# Side-chain replacements in a minibinder for histone-like DNA-binding protein

The target is histone-like DNA-binding protein.

Target sequence: MDYVTTKDMTVTKATIAEDINREIGLSKEDSAAIIDDILDEIKASLVKDGIVKISSFGTFLVKKKKERPGNVPNTPKKVVVQARNSVSFRPSKVIKKLINE

Starting binder: EDTEEDRKEFLKLLRKLYKKVRKYTKNPDDILKIFKYGLKLLISFVAENFMKDDDSEDAKFFKKNIDKLSEILIITIPDMLEVIKEEQ

Folding the sequences together gives this model.
Amino acid sequence: MDYVTTKDMTVTKATIAEDINREIGLSKEDSAAIIDDILDEIKASLVKDGIVKISSFGTFLVKKKKERPGNVPNTPKKVVVQARNSVSFRPSKVIKKLINE
Amino acid sequence: EDTEEDRKEFLKLLRKLYKKVRKYTKNPDDILKIFKYGLKLLISFVAENFMKDDDSEDAKFFKKNIDKLSEILIITIPDMLEVIKEEQ
């Protein structure tokens, strides 16, 4: 998949894996696996701790779904991706200053 | 925001990520590049999958500034990797 120069604002696992394969020389499989491992670790931290703080950058905070902490009764639970909760981001004052003013 | 506590928590996360990336390479330059690409993806992934229904001012700020936020975070990585190497 050759997707390197058209639009950098569309970042996908495939485009990042291609960049890793091209610049580092890892196989396409290893490049994709690294990306999955990184995302899984960060998702695990968000799900487990509910918060990820990044110094001088900001805080990612997990917000639970509004009023359905559990499943619908008597309905087989669908397989839900790990991102069923929402995440908010609170930028640090340092980041706001660097970006806005 | 407490910069020192936040820095320690970020280092813990980076250390975990470092261990995972080392399964694929031990070259420090490659590790840095992988961190750069992975963080760009993470920021986009969070915006698209975790914040898609969030129209708060902070969520709008994040989505509008994804590229700049990615670049700023990436610039901090070399310093953090030096700390990790010092502790090994």
């Amino acid at each position: 998949m050759d997707y390197v120069t058209t639009k950098d604002m569309t970042v996908t696992k495939a485009t990042i894996a291609e960049d890793i394969n091209r610049e580092i020389g890892l196989s396409k499989e290893d490049s994709a696996a690294i990306i999955d491992d990184i995302l899984d670790e960060i998702k695990a931290s968000l799900v487990k701790d509910g918060i990820v703080k990044i110094s001088s950058f900001g805080t990612f905070l997990v917000k639970k779904k509004k009023e359905r902490p559990g499943n619908v009764p008597n309905t087989p639970k669908k397989v839900v991706v790990q991102a069923r909760n929402s995440v908010s981001f609170r930028p640090s004052k340092v980041i706001k200053k660097l970006i806005n003013e | 925001e407490d910069t020192e506590e936040d820095r320690k928590e970020f280092l813990k996360l980076l250390r975990k990520l470092y261990k995972k990336v080392r399964k694929y390479t031990k070259n420090p330059d490659d590790i840095l590049k992988i961190f750069k690409y992975g963080l760009k993806l993470l920021i986009s992934f969070v915006a698209e999958n975790f914040m898609k229904d969030d129209d708060s001012e902070d969520a709008k700020f994040f989505k509008k500034n994804i590229d700049k936020l990615s670049e700023i975070l990436i610039i901090t990585i070399p310093d953090m990797l030096e700390v990790i190497k010092e502790e090994q």

However plausible they seem, all structures and binding effects described here are computed predictions, not measurements.

## 1. p.Glu1Ala

The binder's Glu1 sits in a terminal loop, with no lasting hold on the target. What does p.Glu1Ala do? The candidate ranks about the same, so the start remains the best design so far. Ala1 also finds no steady partner, which probably explains the tie.

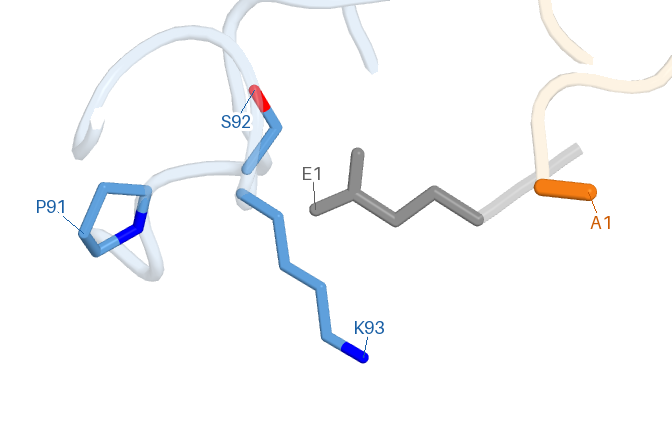
The p.Glu1Ala site, with the old side chain gray, the new one orange, and target Pro91, Ser92 and Lys93 blue. Here and below, any dashes link polar atoms that lie close in one sampled model; some don't hold up in repeat predictions, and the text doesn't count them.

## 2. p.Glu1Asp and p.Lys20Glu

Binder Lys20, in helix 1, lies against target Asp37 and forms a salt bridge with Glu41. What follows from p.Lys20Glu together with p.Glu1Asp? Computed binding holds level. Asp1 grazes target Ser56, while Glu20 sits near the negative charges of Asp37 and Glu41. The contacts do not explain why this reversal is tolerated.

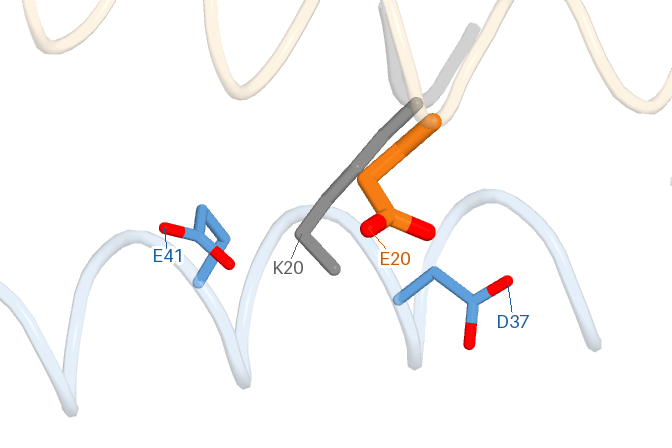
The p.Lys20Glu replacement beside target Asp37 and Glu41.

## 3. p.Leu41Phe

In binder helix 2, Leu41 nestles among target Val11, Thr12, Lys13, Ile16, Ile35 and Leu39. How does p.Leu41Phe fare? It gives a comparable predicted binder. The ring meets the same residues, suggesting that leucine already covers this patch.

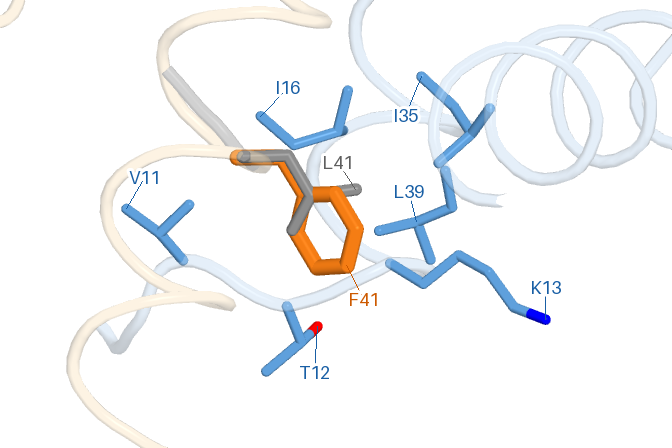
The p.Leu41Phe replacement among target Val11, Ile16, Ile35 and Leu39.

## 4. p.Lys16Ala and p.Phe45Arg

Binder Lys16 in helix 1 touches target Glu41, and Phe45 in helix 2 rests on target Leu39 and Lys43. What do p.Lys16Ala and p.Phe45Arg bring? The ranking hardly moves. Ala16 still meets Glu41, whereas Arg45 only brushes target Lys13 and Leu39. Why the thinner packing carries no clear cost is uncertain.

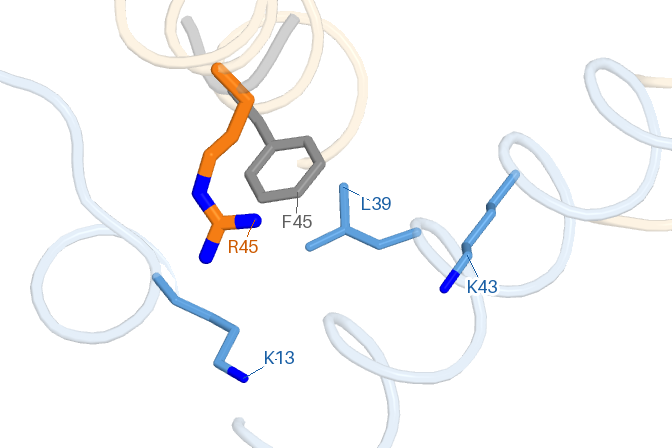
The p.Phe45Arg replacement near target Lys13, Leu39 and Lys43.

## 5. p.Tyr37His

Tyr37 of binder helix 2 covers target Ile16, Asp19 and Ile20. Does the smaller ring of p.Tyr37His matter? Computed binding is essentially unchanged. His37 keeps those neighbours and hydrogen-bonds to target Glu23, perhaps gaining little because water competes for such bonds.

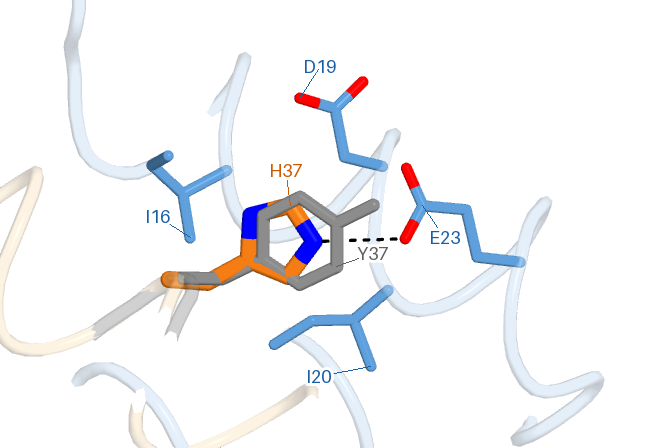
The p.Tyr37His replacement with target Ile16, Asp19, Ile20 and Glu23.

## 6. p.Tyr37Lys

What if p.Tyr37Lys puts a positive charge on that same patch? This candidate also ties with the start. Lys37 retains the packing partners and forms a salt bridge with target Glu23. The site seems to accept varied side chains that can lie along it.

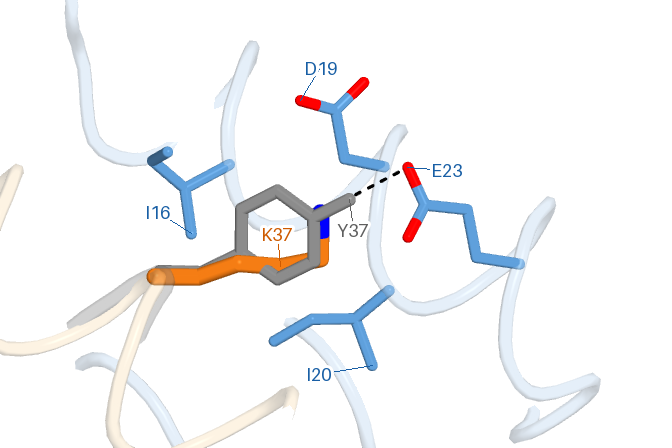
The p.Tyr37Lys replacement facing target Ile16, Asp19, Ile20 and Glu23.

## 7. p.Glu1Leu and p.Leu17Met

Binder Leu17, in helix 1, contacts target Ile38, Glu41 and Ile42. What happens with p.Leu17Met, plus p.Glu1Leu at the free end? The complex is predicted to be about as stable. Leu1 stays unengaged, and Met17 keeps only Ile42, a loss of contact that the ranking does not reflect.

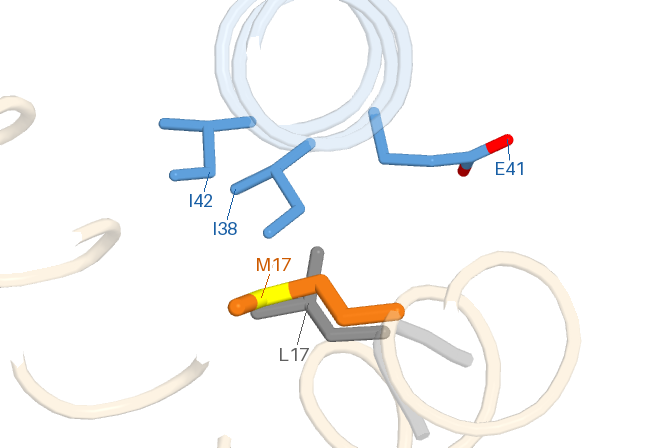
The p.Leu17Met replacement beside target Ile38, Glu41 and Ile42.

## 8. p.Leu42Tyr

The binder's Leu42, in helix 2, leans on the target's Ile42. Where does p.Leu42Tyr rank? It comes out roughly level with the start. Tyr42 keeps that contact and reaches target Phe60, but the cost of placing a hydroxyl in nonpolar surroundings may cancel the added packing.

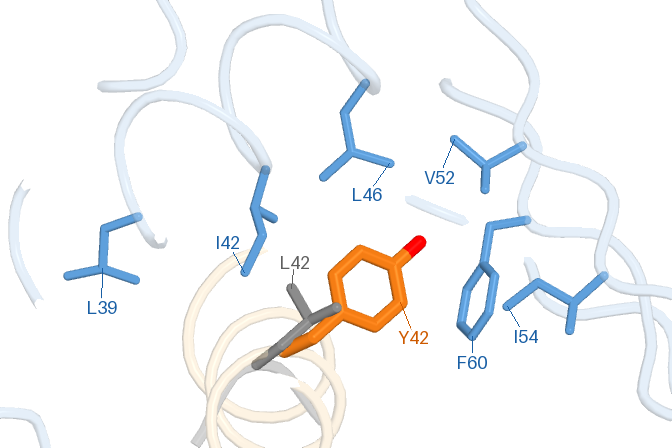
The p.Leu42Tyr replacement among target Leu39, Ile42, Leu46, Val52 and Phe60.

## 9. p.Asn65Tyr

Asn65 in binder helix 3 touches target Ile99. What comes of enlarging it through p.Asn65Tyr? Computed binding stays much the same. Tyr65 still meets only Ile99, so the extra bulk apparently finds little to cover.

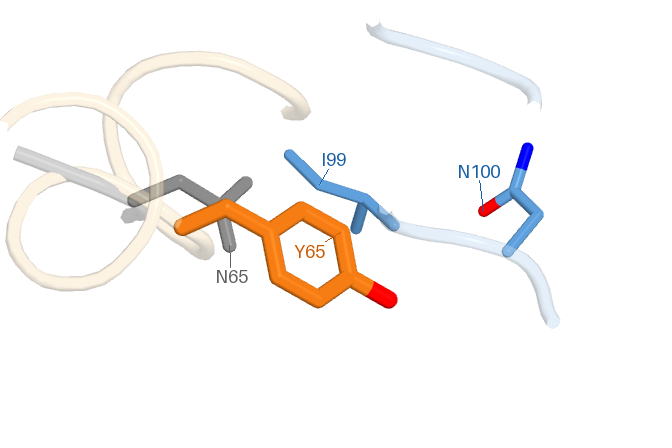
The p.Asn65Tyr replacement near target Ile99 and Asn100.

## 10. p.Asp58Asn

Binder Asp58, also in helix 3, rests against target Pro91. Does removing its charge with p.Asp58Asn make a difference? The result is a similar predicted binder. Asn58 shifts to target Phe89 and hydrogen-bonds to its backbone, plausibly an even trade.

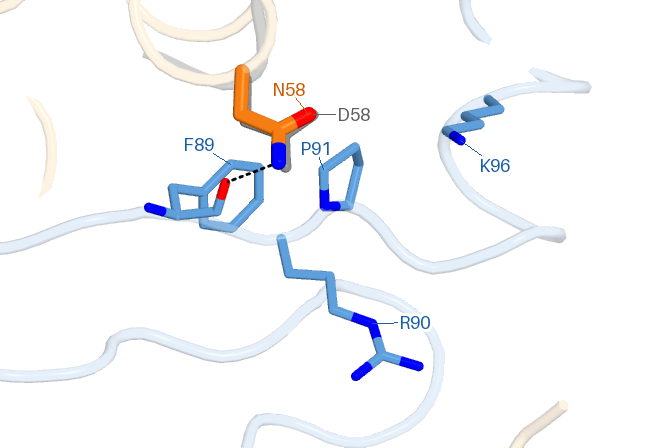
The p.Asp58Asn replacement with target Phe89, Arg90 and Pro91.

## 11. p.Tyr24Gln

Tyr24 of binder helix 1 lies across target Asp30, Ala33 and Ile34 and hydrogen-bonds to Asp37. How does p.Tyr24Gln compare? It is a poorer predicted binder and is set aside. Gln24 touches target Leu26 and Ile34, but loses Asp30, Ala33 and the bond to Asp37. Tyrosine probably suits this target helix by combining a broad ring with a well-placed hydroxyl.

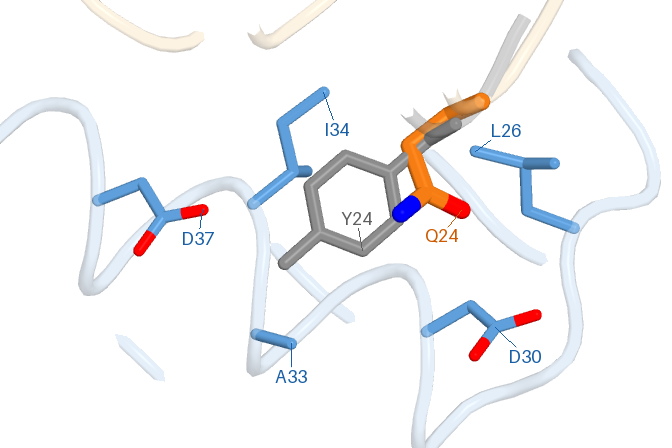
The p.Tyr24Gln replacement beside target Leu26, Asp30, Ala33, Ile34 and Asp37.

## 12. p.Phe50Tyr and p.Ile72Phe

Binder Phe50 in helix 2 meets target Val87, while Ile72 in helix 3 meets target Ile95 and Leu98. What do p.Phe50Tyr and p.Ile72Phe do together? The ranking barely shifts. Each keeps its partners, and Phe72 adds target Ser56 and Phe57. Wider contact, it seems, need not mean a better fit.

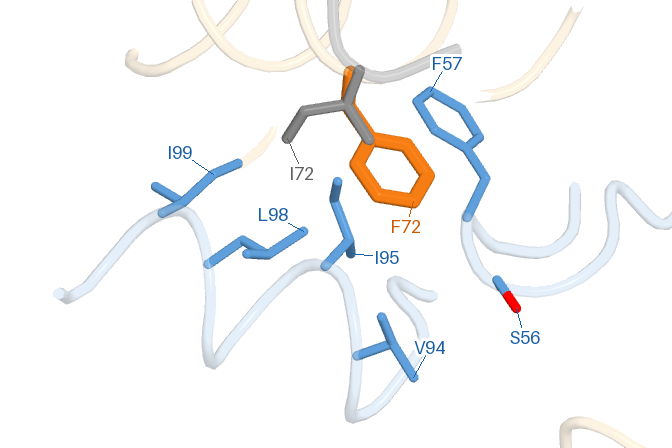
The p.Ile72Phe replacement among target Ser56, Phe57, Ile95 and Leu98.

## 13. p.Met51Trp

From a binder loop, Met51 lies along the target strand at Val87, Ser88 and Phe89. What is the effect of p.Met51Trp? Predicted stability is about unchanged. Trp51 merely skims Val87, suggesting that the methionine contacts contribute little.

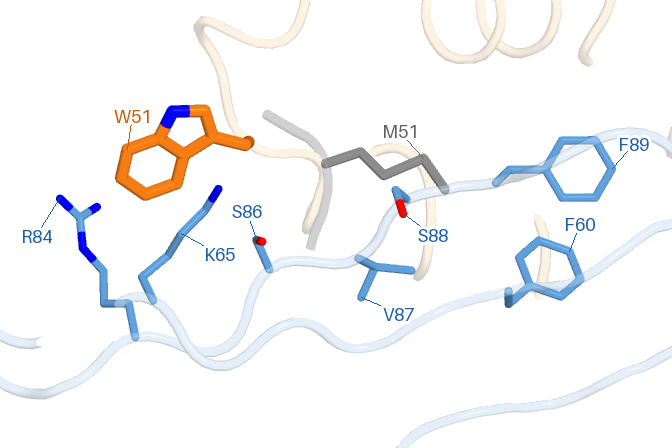
The p.Met51Trp replacement near target Val87, Ser88 and Phe89.

## 14. p.Asp54Glu and p.Asp58Ser

Binder loop residue Asp54 just reaches target Val87, and Asp58 adjoins target Pro91. How do p.Asp54Glu and p.Asp58Ser fare? The candidate ranks alongside the start, which is still the best design so far. Glu54 brushes target Ser86, and Ser58 grazes target Ser88 and Phe89, contacts likely too light to matter.

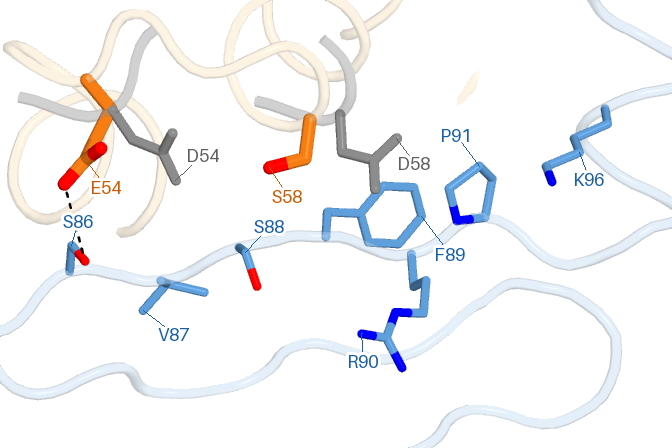
The p.Asp54Glu and p.Asp58Ser replacements along target Ser86 to Pro91.

## 15. p.Leu42Phe

Return to binder Leu42, resting on target Ile42. What does p.Leu42Phe give? Computed binding goes up sharply, and this becomes the best design so far. Phe42 contacts target Ile42, Leu46, Val52 and Phe60, spanning a hydrophobic patch between helix and strands. Nearby, binder Ile43 gains contact with target Phe57.

Leucine is probably too small to fill this space. Tyrosine offers the same ring without the gain, which suggests that the site needs bulk with no polar tip.

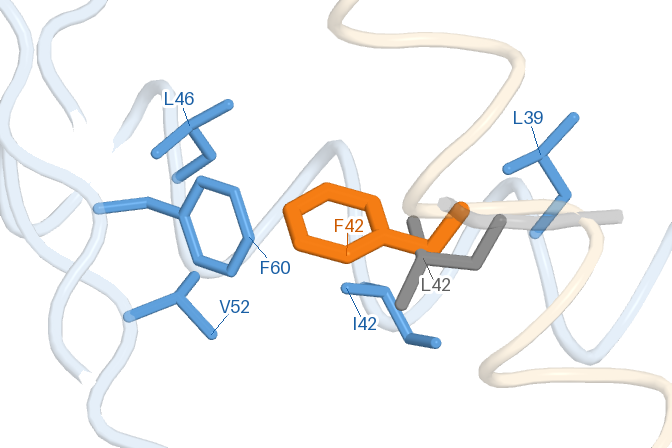
The p.Leu42Phe replacement among target Leu39, Ile42, Leu46, Val52 and Phe60.

## 16. p.Glu1Asp and p.Ser44Phe

With Phe42 in place, binder Glu1 forms a salt bridge with target Lys93. Ser44, in helix 2, touches target Val11 and hydrogen-bonds to its backbone. What follows from p.Glu1Asp with p.Ser44Phe? The pair is predicted to stabilize the complex, and both are carried forward.

Asp1 only grazes Lys93, while Phe44 rests on Val11 without the hydrogen bond. Covering valine with a ring may outweigh the lost polar interactions, but neither replacement is tested alone.

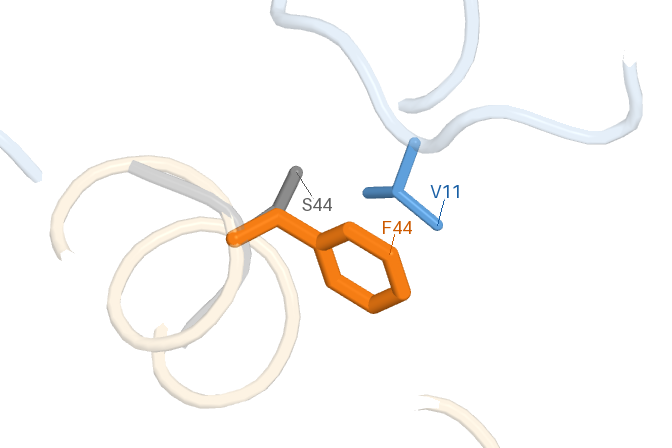
The p.Ser44Phe replacement beside target Val11.

## 17. p.Phe44Tyr and p.Phe62Tyr

Binder Phe44 now covers target Val11, and Phe62 in helix 3 sits against target Phe60 and Phe89. What if p.Phe44Tyr and p.Phe62Tyr add a hydroxyl to each? The candidate ranks far worse than the best design so far and is dropped.

The rings keep their partners, though other contacts disappear, including binder Leu41 with target Ile35. Burying a hydroxyl without a hydrogen-bond partner could be the cost, at either position or both.

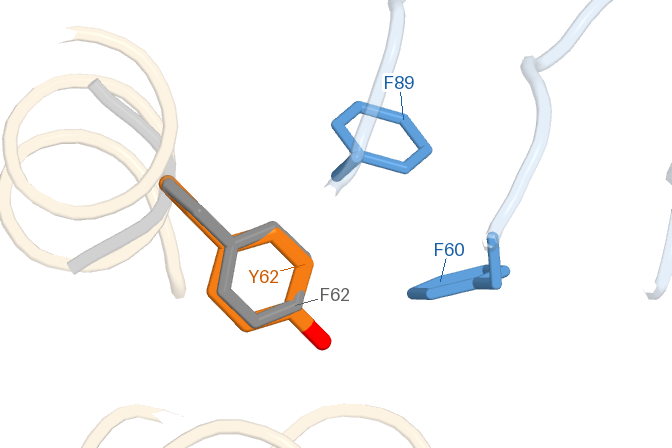
The p.Phe62Tyr replacement against target Phe60 and Phe89.

## 18. p.Lys40Leu and p.Ile75Met

Binder Lys40 in helix 2 touches target Val11, and Ile75 in helix 3 contacts target Ser56, Val94 and Ile95. Where do p.Lys40Leu and p.Ile75Met lead? Computed binding goes down steeply, and neither is kept.

Leu40 still meets Val11, but Met75 has no lasting target contact, and binder Phe42 loses target Leu39. Losing isoleucine's compact, branched fit is a plausible cause, although the replacement at position 40 may contribute.

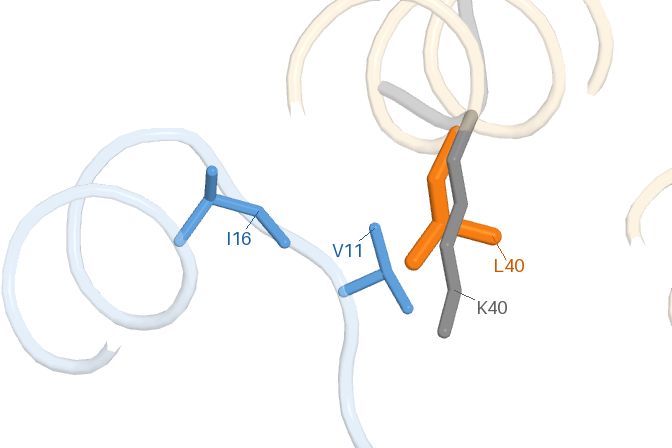
The p.Lys40Leu replacement near target Val11 and Ile16.

## What this target wants from a binder

The best design overall is candidate 16, which carries p.Glu1Asp, p.Leu42Phe and p.Ser44Phe. It ranks far better than the start, and its interface is predicted with confidence.

Final sequence: DDTEEDRKEFLKLLRKLYKKVRKYTKNPDDILKIFKYGLKLFIFFVAENFMKDDDSEDAKFFKKNIDKLSEILIITIPDMLEVIKEEQ

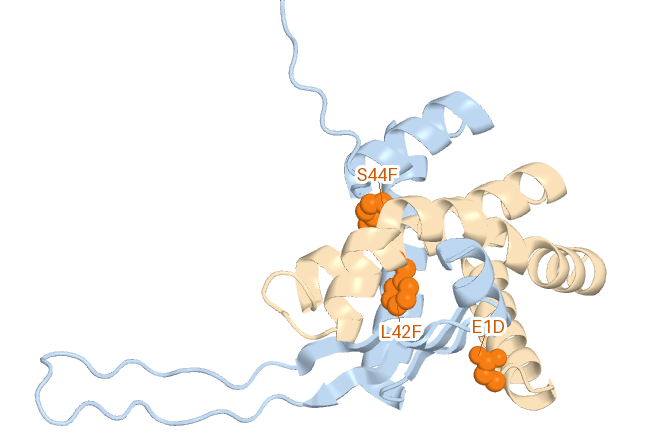
The whole final complex, with the target pale blue, the binder pale orange and the side chains that differ from the start as orange spheres.

The predictions favor nonpolar side chains fitted to the target's hydrophobic surfaces. The clearest case is phenylalanine at binder position 42, against target Leu39, Ile42, Leu46 and Phe60. They also favor tyrosine at binder position 24, with its ring on target Ile34 and its hydrogen bond to Asp37. Evidence from paired replacements, which is less certain, supports binder Phe44 and Lys40 beside target Val11, Phe62 against target Phe60 and Phe89, and Ile75 against target Val94 and Ile95.

Binder positions 37, 41, 51, 58 and 65 accept the alternatives tried without clear gain, even where new polar bonds form. The predictions argue against exchanging Tyr24 for glutamine, combining Leu40 with Met75, or adding hydroxyls to the binder's rings at position 42 or at 44 and 62 together.